A lysine stands among nonpolar neighbors on one helix of the target, an ArnR1-like winged helix-turn-helix domain-containing protein from Candidatus Moranbacteria. The binder is a nanobody that reaches around this lysine. Every structure and binding effect here is computed, not measured.

Target sequence: MSTNRYSRIIAVLADTKRPLSILLLTRRVNERYLKEYAPSLVGGDVKILIAQGFIEIDDKKCFLLTSLGITCSEANGEKDRSNDRFCLV

Starting nanobody: EVQLVESGGGVVQPGGSLRLSCAASGSTISGHFMAWYRQAPGKQRELVALITDGGQIQSADSVKGRFTISRVNAKDTVYLQMNSLRPEDTALYYCYMLIIDLFDAAVYWGQGTLVTVSS

Predicted starting complex, target first:
């Protein structure tokens, strides 16, 4: 499993103005990073990110960053090239 | 309705062991992400260990090497084997199930089972 995918998911959620469903999140990650991830693969990553406190689920079954996730996205956004560094607190 | 029921908590001396169980009803656990969290008095709830639907495991650094999460899907039960217990492990321990599919997401929590490690 690549830590780049975690940071990509977090970056997409940080840039969106509203929570995203798993299908829309997957589509946005694939479009931004020129990938073809399956929604099930992104869903598995989201489960881990929720368990570690970076993502939460809203009352419409959509996903958004927690305060910790926002802090992590700001730290990751300072990387220029894909150093596979993921902000794990 | 989905329910998670923890058991196995109790009072134990430092260095002792306990095995927590979490039985699911109203849903199978097969195909679902499971975890244990704990909350000590005056502290925020923290992840202790997780086990993915594929059986992959991660544990918090504070318990690594001492606690082991496992699952028996045929029994709809998740376990936490806790060895070499320390006073700082004293907490209310919660079972957690996370369901994510293409169109839905749901989180379920147990009521918690108390673990007290008395010095």
């Amino acid at each position: 499993m690549s830590t780049n995918r975690y940071s990509r998911i977090i970056a997409v959620l940080a840039d969106t103005k509203r929570p995203l469903s798993i299908l829309l999140l997957t589509r946005r990650v694939n479009e931004r990073y020129l990938k073809e991830y399956a929604p099930s693969l992104v869903g598995g990553d989201v489960k881990i990110l929720i368990a570690q406190g970076f993502i939460e689920i809203d009352d419409k079954k959509c996903f958004l960053l927690t305060s910790l996730g926002i802090t992590c996205s700001e730290a990751n956004g300072e990387k220029d090239r894909s150093n596979d560094r993921f902000c794990l607190v | 309705e989905v329910q998670l029921v923890e058991s196995g908590g109790g009072v134990v001396q430092p260095g002792g062991s306990l095995r927590l169980s979490c039985a699911a009803s109203g849903s199978t656990i097969s195909g679902h992400f499971m975890a244990w969290y704990r909350q000590a008095p005056g502290k925020q709830r923290e992840l202790v260990a997780l086990i993915t639907d594929g059986g992959q495991i991660q544990s918090a650094d504070s318990v690594k090497g001492r606690f082991t999460i496992s699952r028996v899907n045929a029994k709809d039960t998740v376990y936490l084997q806790m060895n070499s217990l320390r006073p700082e492990d004293t907490a209310l321990y919660y079972c957690y199930m996370l369901i994510i599919d293409l169109f839905d997401a749901a989180v379920y929590w147990g009521q918690g089972t108390l673990v007290t490690v008395s010095s």

Residues are numbered sequentially along each chain. At the start, the binder's Phe33, Leu98 and Ile100 pack against that lysine, the target's Lys47, while the binder's Asp53 pairs with its charge. The CDR3 loop also extends to the target's Ile57, Lys61 and Phe63, which lie in strands. Each trial makes substitutions in the running best and is compared with it.

## Trial 1: positions 100 and 107

Should isoleucine 100 to valine with valine 107 to threonine, both in CDR3, be prioritized? Yes, predicted binding rises, and the pair becomes the running best.

Val100 keeps the packing on the target's Lys47 and Phe63 but trades Val46 for Ile22. Position 107 only grazes the target's Ile57, before and after. A shorter side chain may settle better at 100, though the paired change prevents assigning credit.

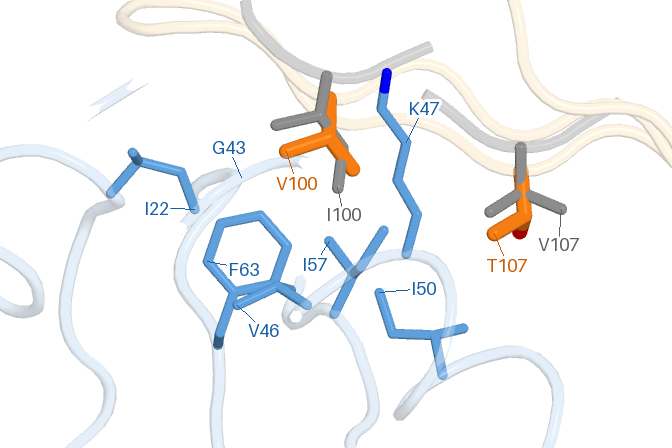
Isoleucine 100 to valine and valine 107 to threonine near the target's Ile22, Lys47, Ile57 and Phe63, with old side chains gray, new ones orange and target residues blue. Only one of the repeated predictions is pictured each time, with dashes for its possible hydrogen bonds; the text follows the consensus of the predictions, so the two can differ.

## Trial 2: positions 100 and 106

Is valine 100 to tyrosine with alanine 106 to isoleucine likely to strengthen binding? No, it is predicted to weaken it greatly, and both are discarded.

The variant cannot be placed confidently on the target. Val100 sits among the target's Ile22, Lys47 and Phe63, where a tyrosine ring may not fit. Ala106 only brushes the target's Ile57, but added bulk there could also disturb CDR3.

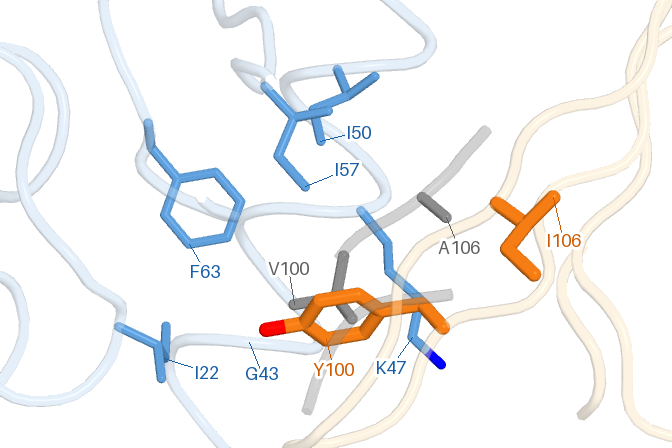
Valine 100 to tyrosine and alanine 106 to isoleucine near the target's Ile22, Lys47, Ile57 and Phe63.

## Trial 3: position 105

Is predicted binding gained or reduced with alanine 105 to proline? Sharply reduced, so alanine stays.

In CDR3, Ala105 nestles against the target's Ile57, Lys61 and Phe63. With proline, no reliable complex emerges. Proline restricts the backbone, lacks an amide hydrogen and is bulkier than alanine, any of which could spoil a close approach to these strands.

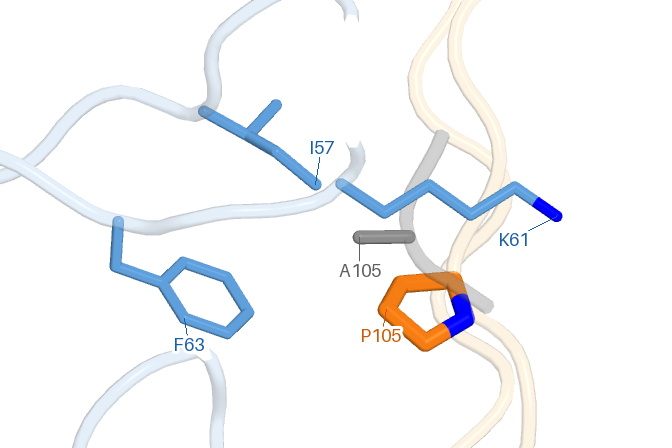
Alanine 105 to proline beside the target's Ile57, Lys61 and Phe63.

## Trial 4: positions 53 and 102

Does aspartate 53 to phenylalanine with leucine 102 to isoleucine deserve priority? No, predicted binding falls steeply, and neither is kept.

Asp53, in CDR2, forms a salt bridge with the target's Lys47, and Leu102, in CDR3, rests on the target's Leu23 and Pro39. The variant's position on the target is uncertain. Phenylalanine cannot supply the negative charge, which is a plausible cause, although the change at 102 may contribute.

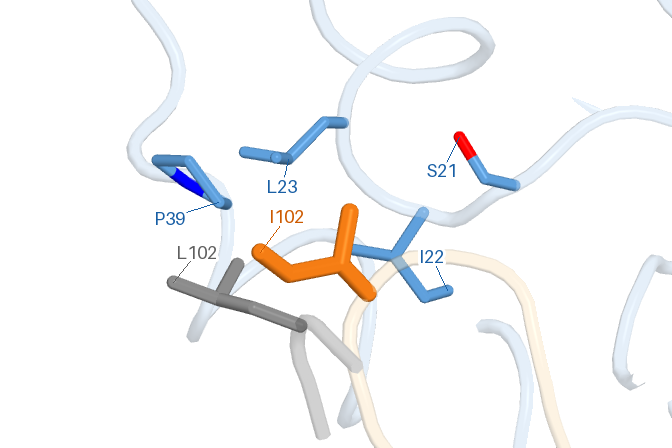
Leucine 102 to isoleucine near the target's Ile22, Leu23 and Pro39, with the variant laid onto the earlier design's pose.

## Trial 5: position 33

Is phenylalanine 33 to asparagine likely to strengthen binding? No, a large loss is predicted, and the running best stands.

Phe33, in CDR1, covers the target's Lys47, Ile48 and Ala51, and the asparagine variant finds no dependable binding arrangement. These helix residues offer a largely nonpolar surface, counting the lysine's hydrocarbon stem, which a small polar amide probably covers poorly.

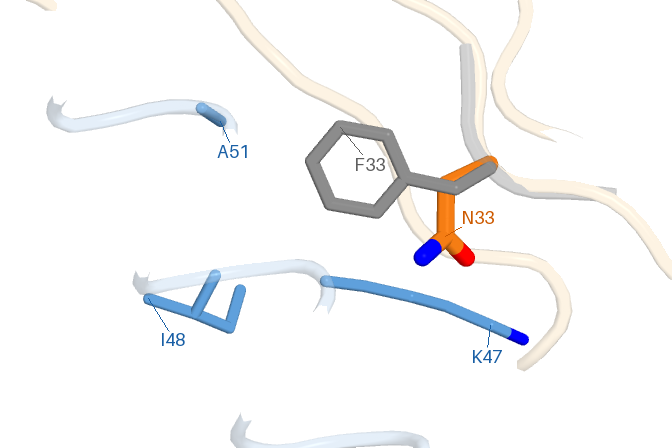
Phenylalanine 33 to asparagine by the target's Lys47, Ile48 and Ala51, with the variant superimposed on the earlier design's pose.

## Trial 6: position 105

Is binding gained or reduced with alanine 105 to serine? Greatly reduced, by prediction, so serine is dropped.

Ser105 still packs on the target's Ile57 and Phe63, while packing on Lys61 gives way to hydrogen bonding with that residue. The contacts alone do not explain so large a loss. Burying a hydroxyl may cost more than the bonds repay. Together with the proline result, this suggests a spot suited to a small, nonpolar residue.

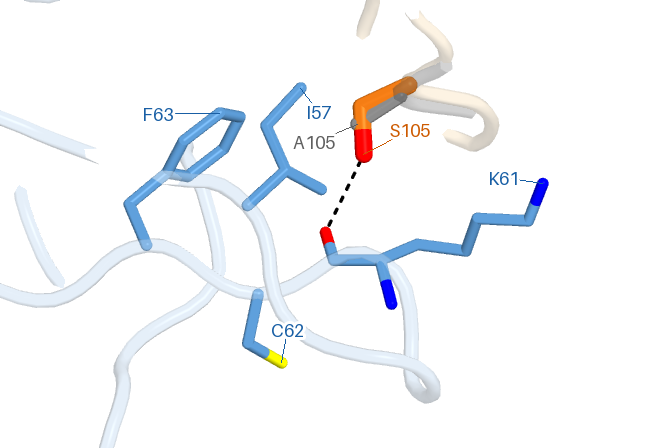
Alanine 105 to serine among the target's Ile57, Lys61, Cys62 and Phe63.

## Trial 7: position 50

Should leucine 50 to isoleucine be prioritized? There is no particular reason to, as predicted binding is about the same. Leucine remains.

Leu50, in CDR2, packs on the target's Ile48, whereas isoleucine only skims Ile48 and Ala51. The swap preserves size and nonpolar character, which may matter more here than the exact contact.

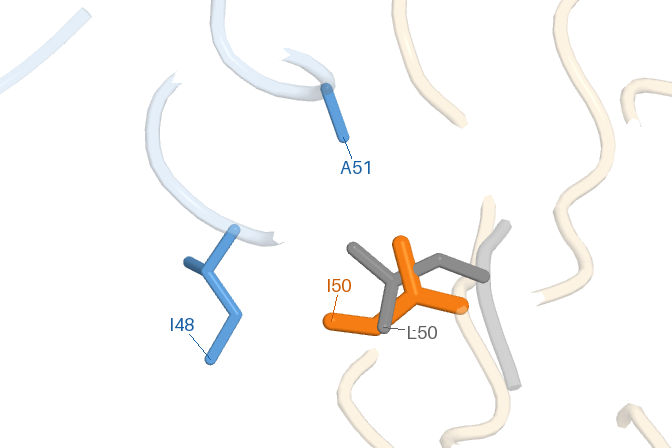
Leucine 50 to isoleucine near the target's Ile48 and Ala51.

## Trial 8: position 33

Is phenylalanine 33 to leucine likely to strengthen binding? Yes, a large gain is predicted, and this becomes the running best.

Leu33 covers the same target residues, Lys47, Ile48 and Ala51, but its surroundings shift. The backbone of the binder's Gly31 now hydrogen-bonds to the target's Lys47, and the binder's Thr52 packs on Ile48. Meanwhile the binder's Leu47 and Leu50 lose their packing on the target's Ala51 and Ile48, respectively. Leucine may let the helix seat better than the ring does while keeping the nonpolar cover that asparagine lacks.

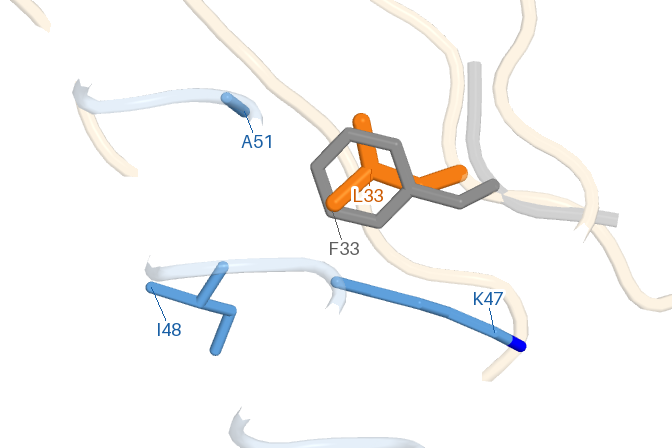
Phenylalanine 33 to leucine against the target's Lys47, Ile48 and Ala51.

## Trial 9: position 52

Is predicted binding gained or reduced with threonine 52 to methionine? Neither; it hardly changes, and threonine is retained.

Thr52, in CDR2, packs on the target's Ile48. The longer methionine also reaches the target's Gly44 and Lys47, yet the wider contact brings no clear benefit. The cost of ordering a flexible side chain may offset it.

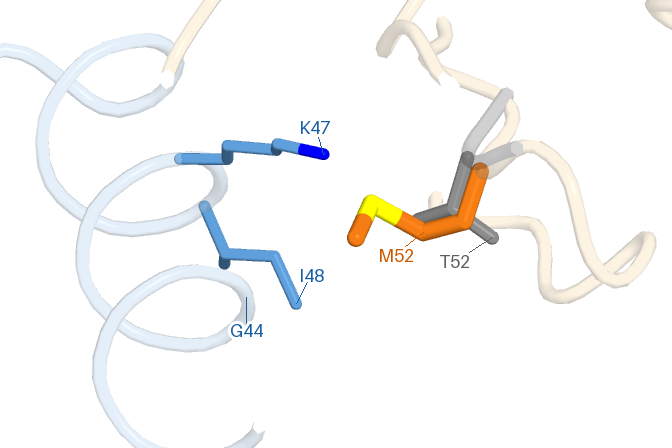
Threonine 52 to methionine alongside the target's Gly44, Lys47 and Ile48.

## Trial 10: positions 102 and 104

Should leucine 102 to isoleucine with aspartate 104 to tryptophan be prioritized? No, predicted binding falls, and the pair is set aside.

Position 102 packs on the target's Leu23 either way. Asp104, however, forms a salt bridge from CDR3 to the target's Lys61, which tryptophan merely grazes. The lost charge pair is the likelier cause, but isoleucine 102 is never tested alone and appears in trial 4 as well.

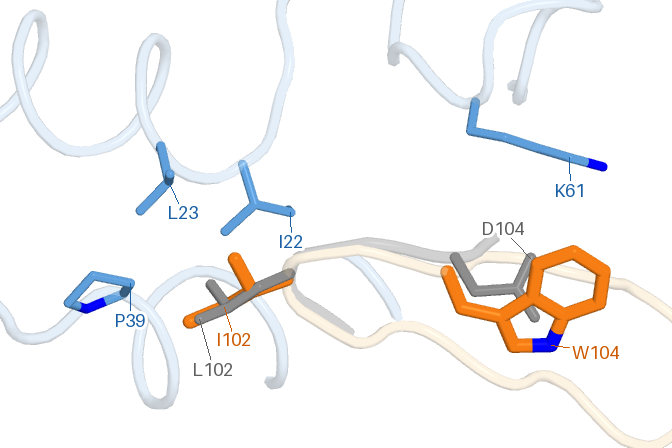
Leucine 102 to isoleucine and aspartate 104 to tryptophan near the target's Leu23, Pro39 and Lys61.

## Trial 11: position 98

Is leucine 98 to valine likely to strengthen binding? Yes, the prediction improves, and valine joins the running best.

Val98, in CDR3, keeps leucine's packing on the target's Lys47 and Ile50. Nearby, the binder's Tyr96 gains contact with the target's Ala51, and the binder's Val100 with Gly43. The shorter side chain seems to let its neighbors approach the helix more closely.

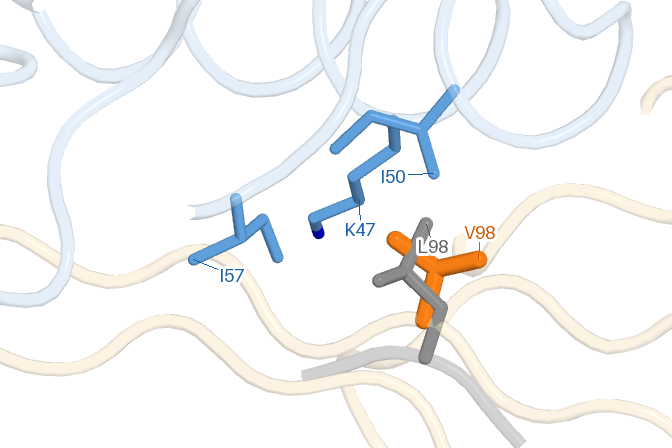
Leucine 98 to valine near the target's Lys47, Ile50 and Ile57.

## Trial 12: position 99

Is binding gained or reduced with isoleucine 99 to valine? Neither; the prediction is essentially level, so isoleucine stays.

Both side chains make only glancing contact with the target's Ile57. Although this CDR3 position lies between two that press on the helix, it takes little part in the interface, which probably explains why trimming it matters little.

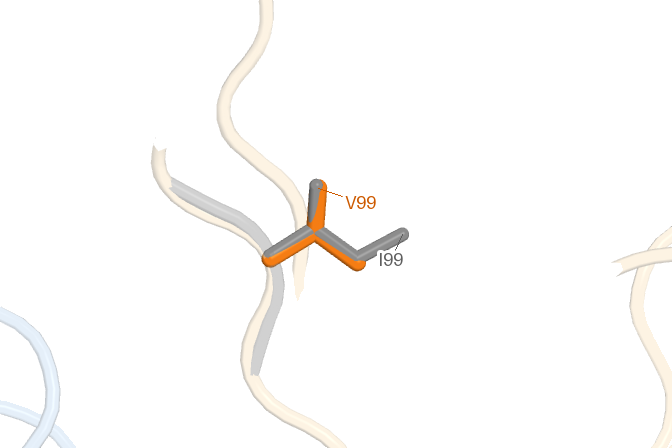
Isoleucine 99 to valine, with no target residue close enough to be drawn.

## Trial 13: positions 101 and 106

Does aspartate 101 to glutamate with alanine 106 to serine merit priority? Not particularly; predicted binding is about unchanged, and neither is carried forward.

Position 101 keeps its charge and its faint contact with the target's Ile22. Ser106 brushes the target's Ile57, as alanine does, and also Lys61. The binder's Leu102 stops packing on the target's Pro39, and Ala105 on Lys61, at no evident net cost. These peripheral CDR3 positions appear to tolerate mild changes.

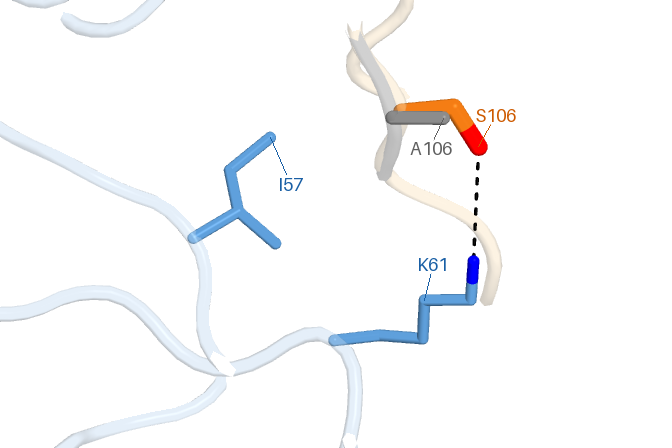
Alanine 106 to serine near the target's Ile57 and Lys61.

## Trial 14: positions 31 and 33

Is glycine 31 to aspartate with leucine 33 to aspartate likely to strengthen binding? No, it is predicted to weaken it severely, and both are rejected.

No trustworthy pose results. Acids might seem natural partners for the target's Lys47, but Gly31 binds it through the backbone, and Leu33 packs against it along with Ile48 and Ala51. A charge on that nonpolar patch is probably costly, echoing the asparagine result, though Asp31 may share the blame.

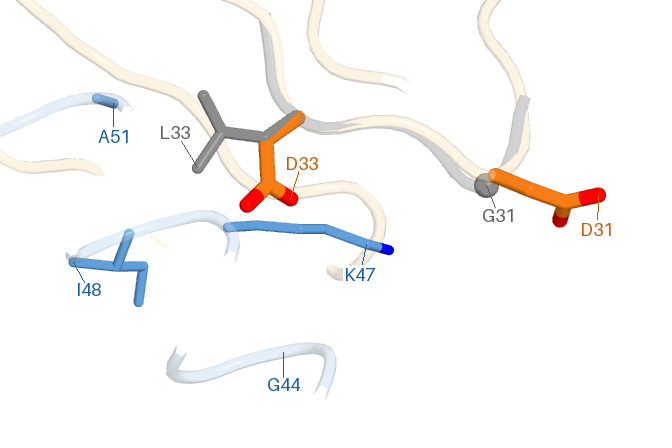
Glycine 31 to aspartate and leucine 33 to aspartate near the target's Gly44, Lys47, Ile48 and Ala51, with the variant laid onto the earlier design's pose.

## Trial 15: position 50

Is predicted binding gained or reduced with leucine 50 to aspartate? Heavily reduced, so leucine is kept.

By now Leu50 only skims the target's Ile48 and Ala51, yet the aspartate variant cannot be positioned with confidence. So light a contact does not account for the loss. Since isoleucine is tolerated, the trouble may be a charge placed beside nonpolar surface, or disturbed packing within the nanobody.

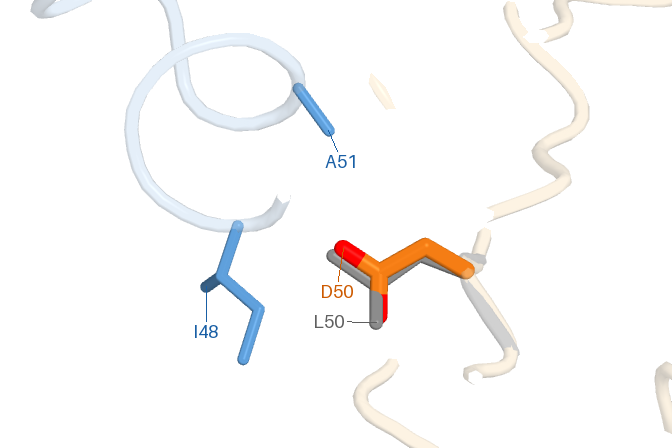
Leucine 50 to aspartate near the target's Ile48 and Ala51, with the variant overlaid on the earlier design's pose.

## Trial 16: positions 98 and 107

Should valine 98 to alanine with threonine 107 to valine be prioritized? No, predicted binding declines, and the running best is unchanged.

Ala98 still meets the target's Lys47 but no longer reaches Ile50, and the binder's framework Leu47 loses its packing on the target's Gln52. Position 107 grazes the target's Ile50 and Ile57 in both forms. Alanine may be too short where leucine is too long, although the reversal at 107 could contribute.

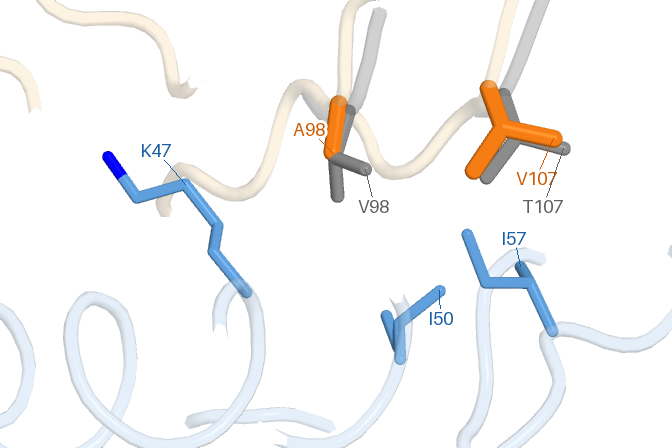
Valine 98 to alanine and threonine 107 to valine near the target's Lys47, Ile50 and Ile57.

## Trial 17: positions 31 and 103

Is glycine 31 to phenylalanine with phenylalanine 103 to glutamine likely to strengthen binding? No, the pair is predicted to be roughly neutral and is not adopted.

Phe31 preserves the hydrogen bond to the target's Lys47, which comes from the backbone and needs no particular side chain. In CDR3, Phe103 only brushes the target's Leu23, and glutamine makes no lasting contact, so little appears to be lost.

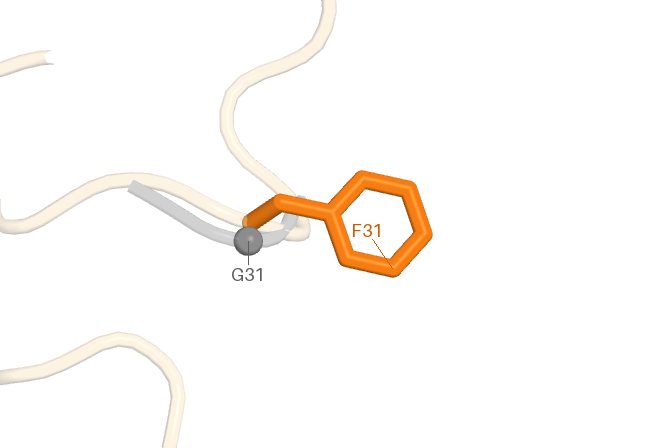
Glycine 31 to phenylalanine, with no target residue near enough to be shown.

## What the target wants

The best design overall comes from trial 11 and is predicted to bind far better than the start, with a confidently modelled interface. It carries phenylalanine 33 to leucine, leucine 98 to valine, isoleucine 100 to valine and valine 107 to threonine.

Final nanobody: EVQLVESGGGVVQPGGSLRLSCAASGSTISGHLMAWYRQAPGKQRELVALITDGGQIQSADSVKGRFTISRVNAKDTVYLQMNSLRPEDTALYYCYMVIVDLFDAATYWGQGTLVTVSS

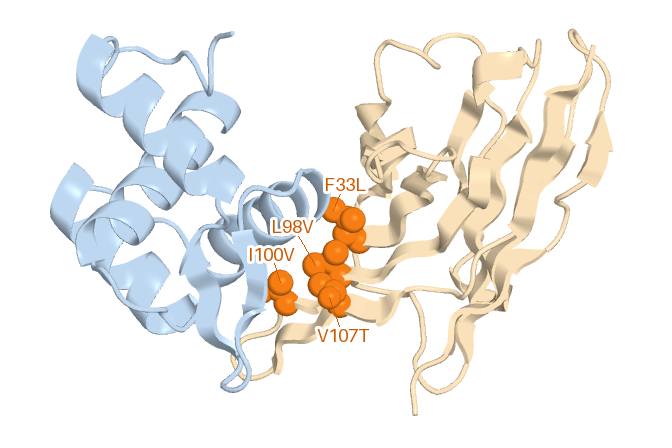
The whole final complex, with the target pale blue, the binder pale orange and the side chains that differ from the start as orange spheres.

The predictions favor compact nonpolar side chains around the target's Lys47: leucine at binder position 33, valine at 98 and, on evidence from paired substitutions, valine at 100. They favor alanine at 105, against the target's Ile57, Lys61 and Phe63, and leucine or isoleucine at 50. They also support keeping the binder's Asp53 and Asp104 opposite the target's Lys47 and Lys61, though neither is changed alone.

The modelled interface further includes hydrogen bonds from the binder's Gly31 backbone to Lys47, Tyr37 to the Ala51 backbone and Gln58 to Gln52, plus packing of the binder's Leu102 on the target's Leu23 and Pro39. Binder positions 31, 52, 99, 101, 103 and 106 accept at least some changes with little predicted effect.

The predictions argue against polar or charged residues at 33, aspartate at 50, and proline or serine at 105. Less certainly, they disfavor a large ring at 100, alanine at 98 and aromatic replacements for the salt-bridging aspartates.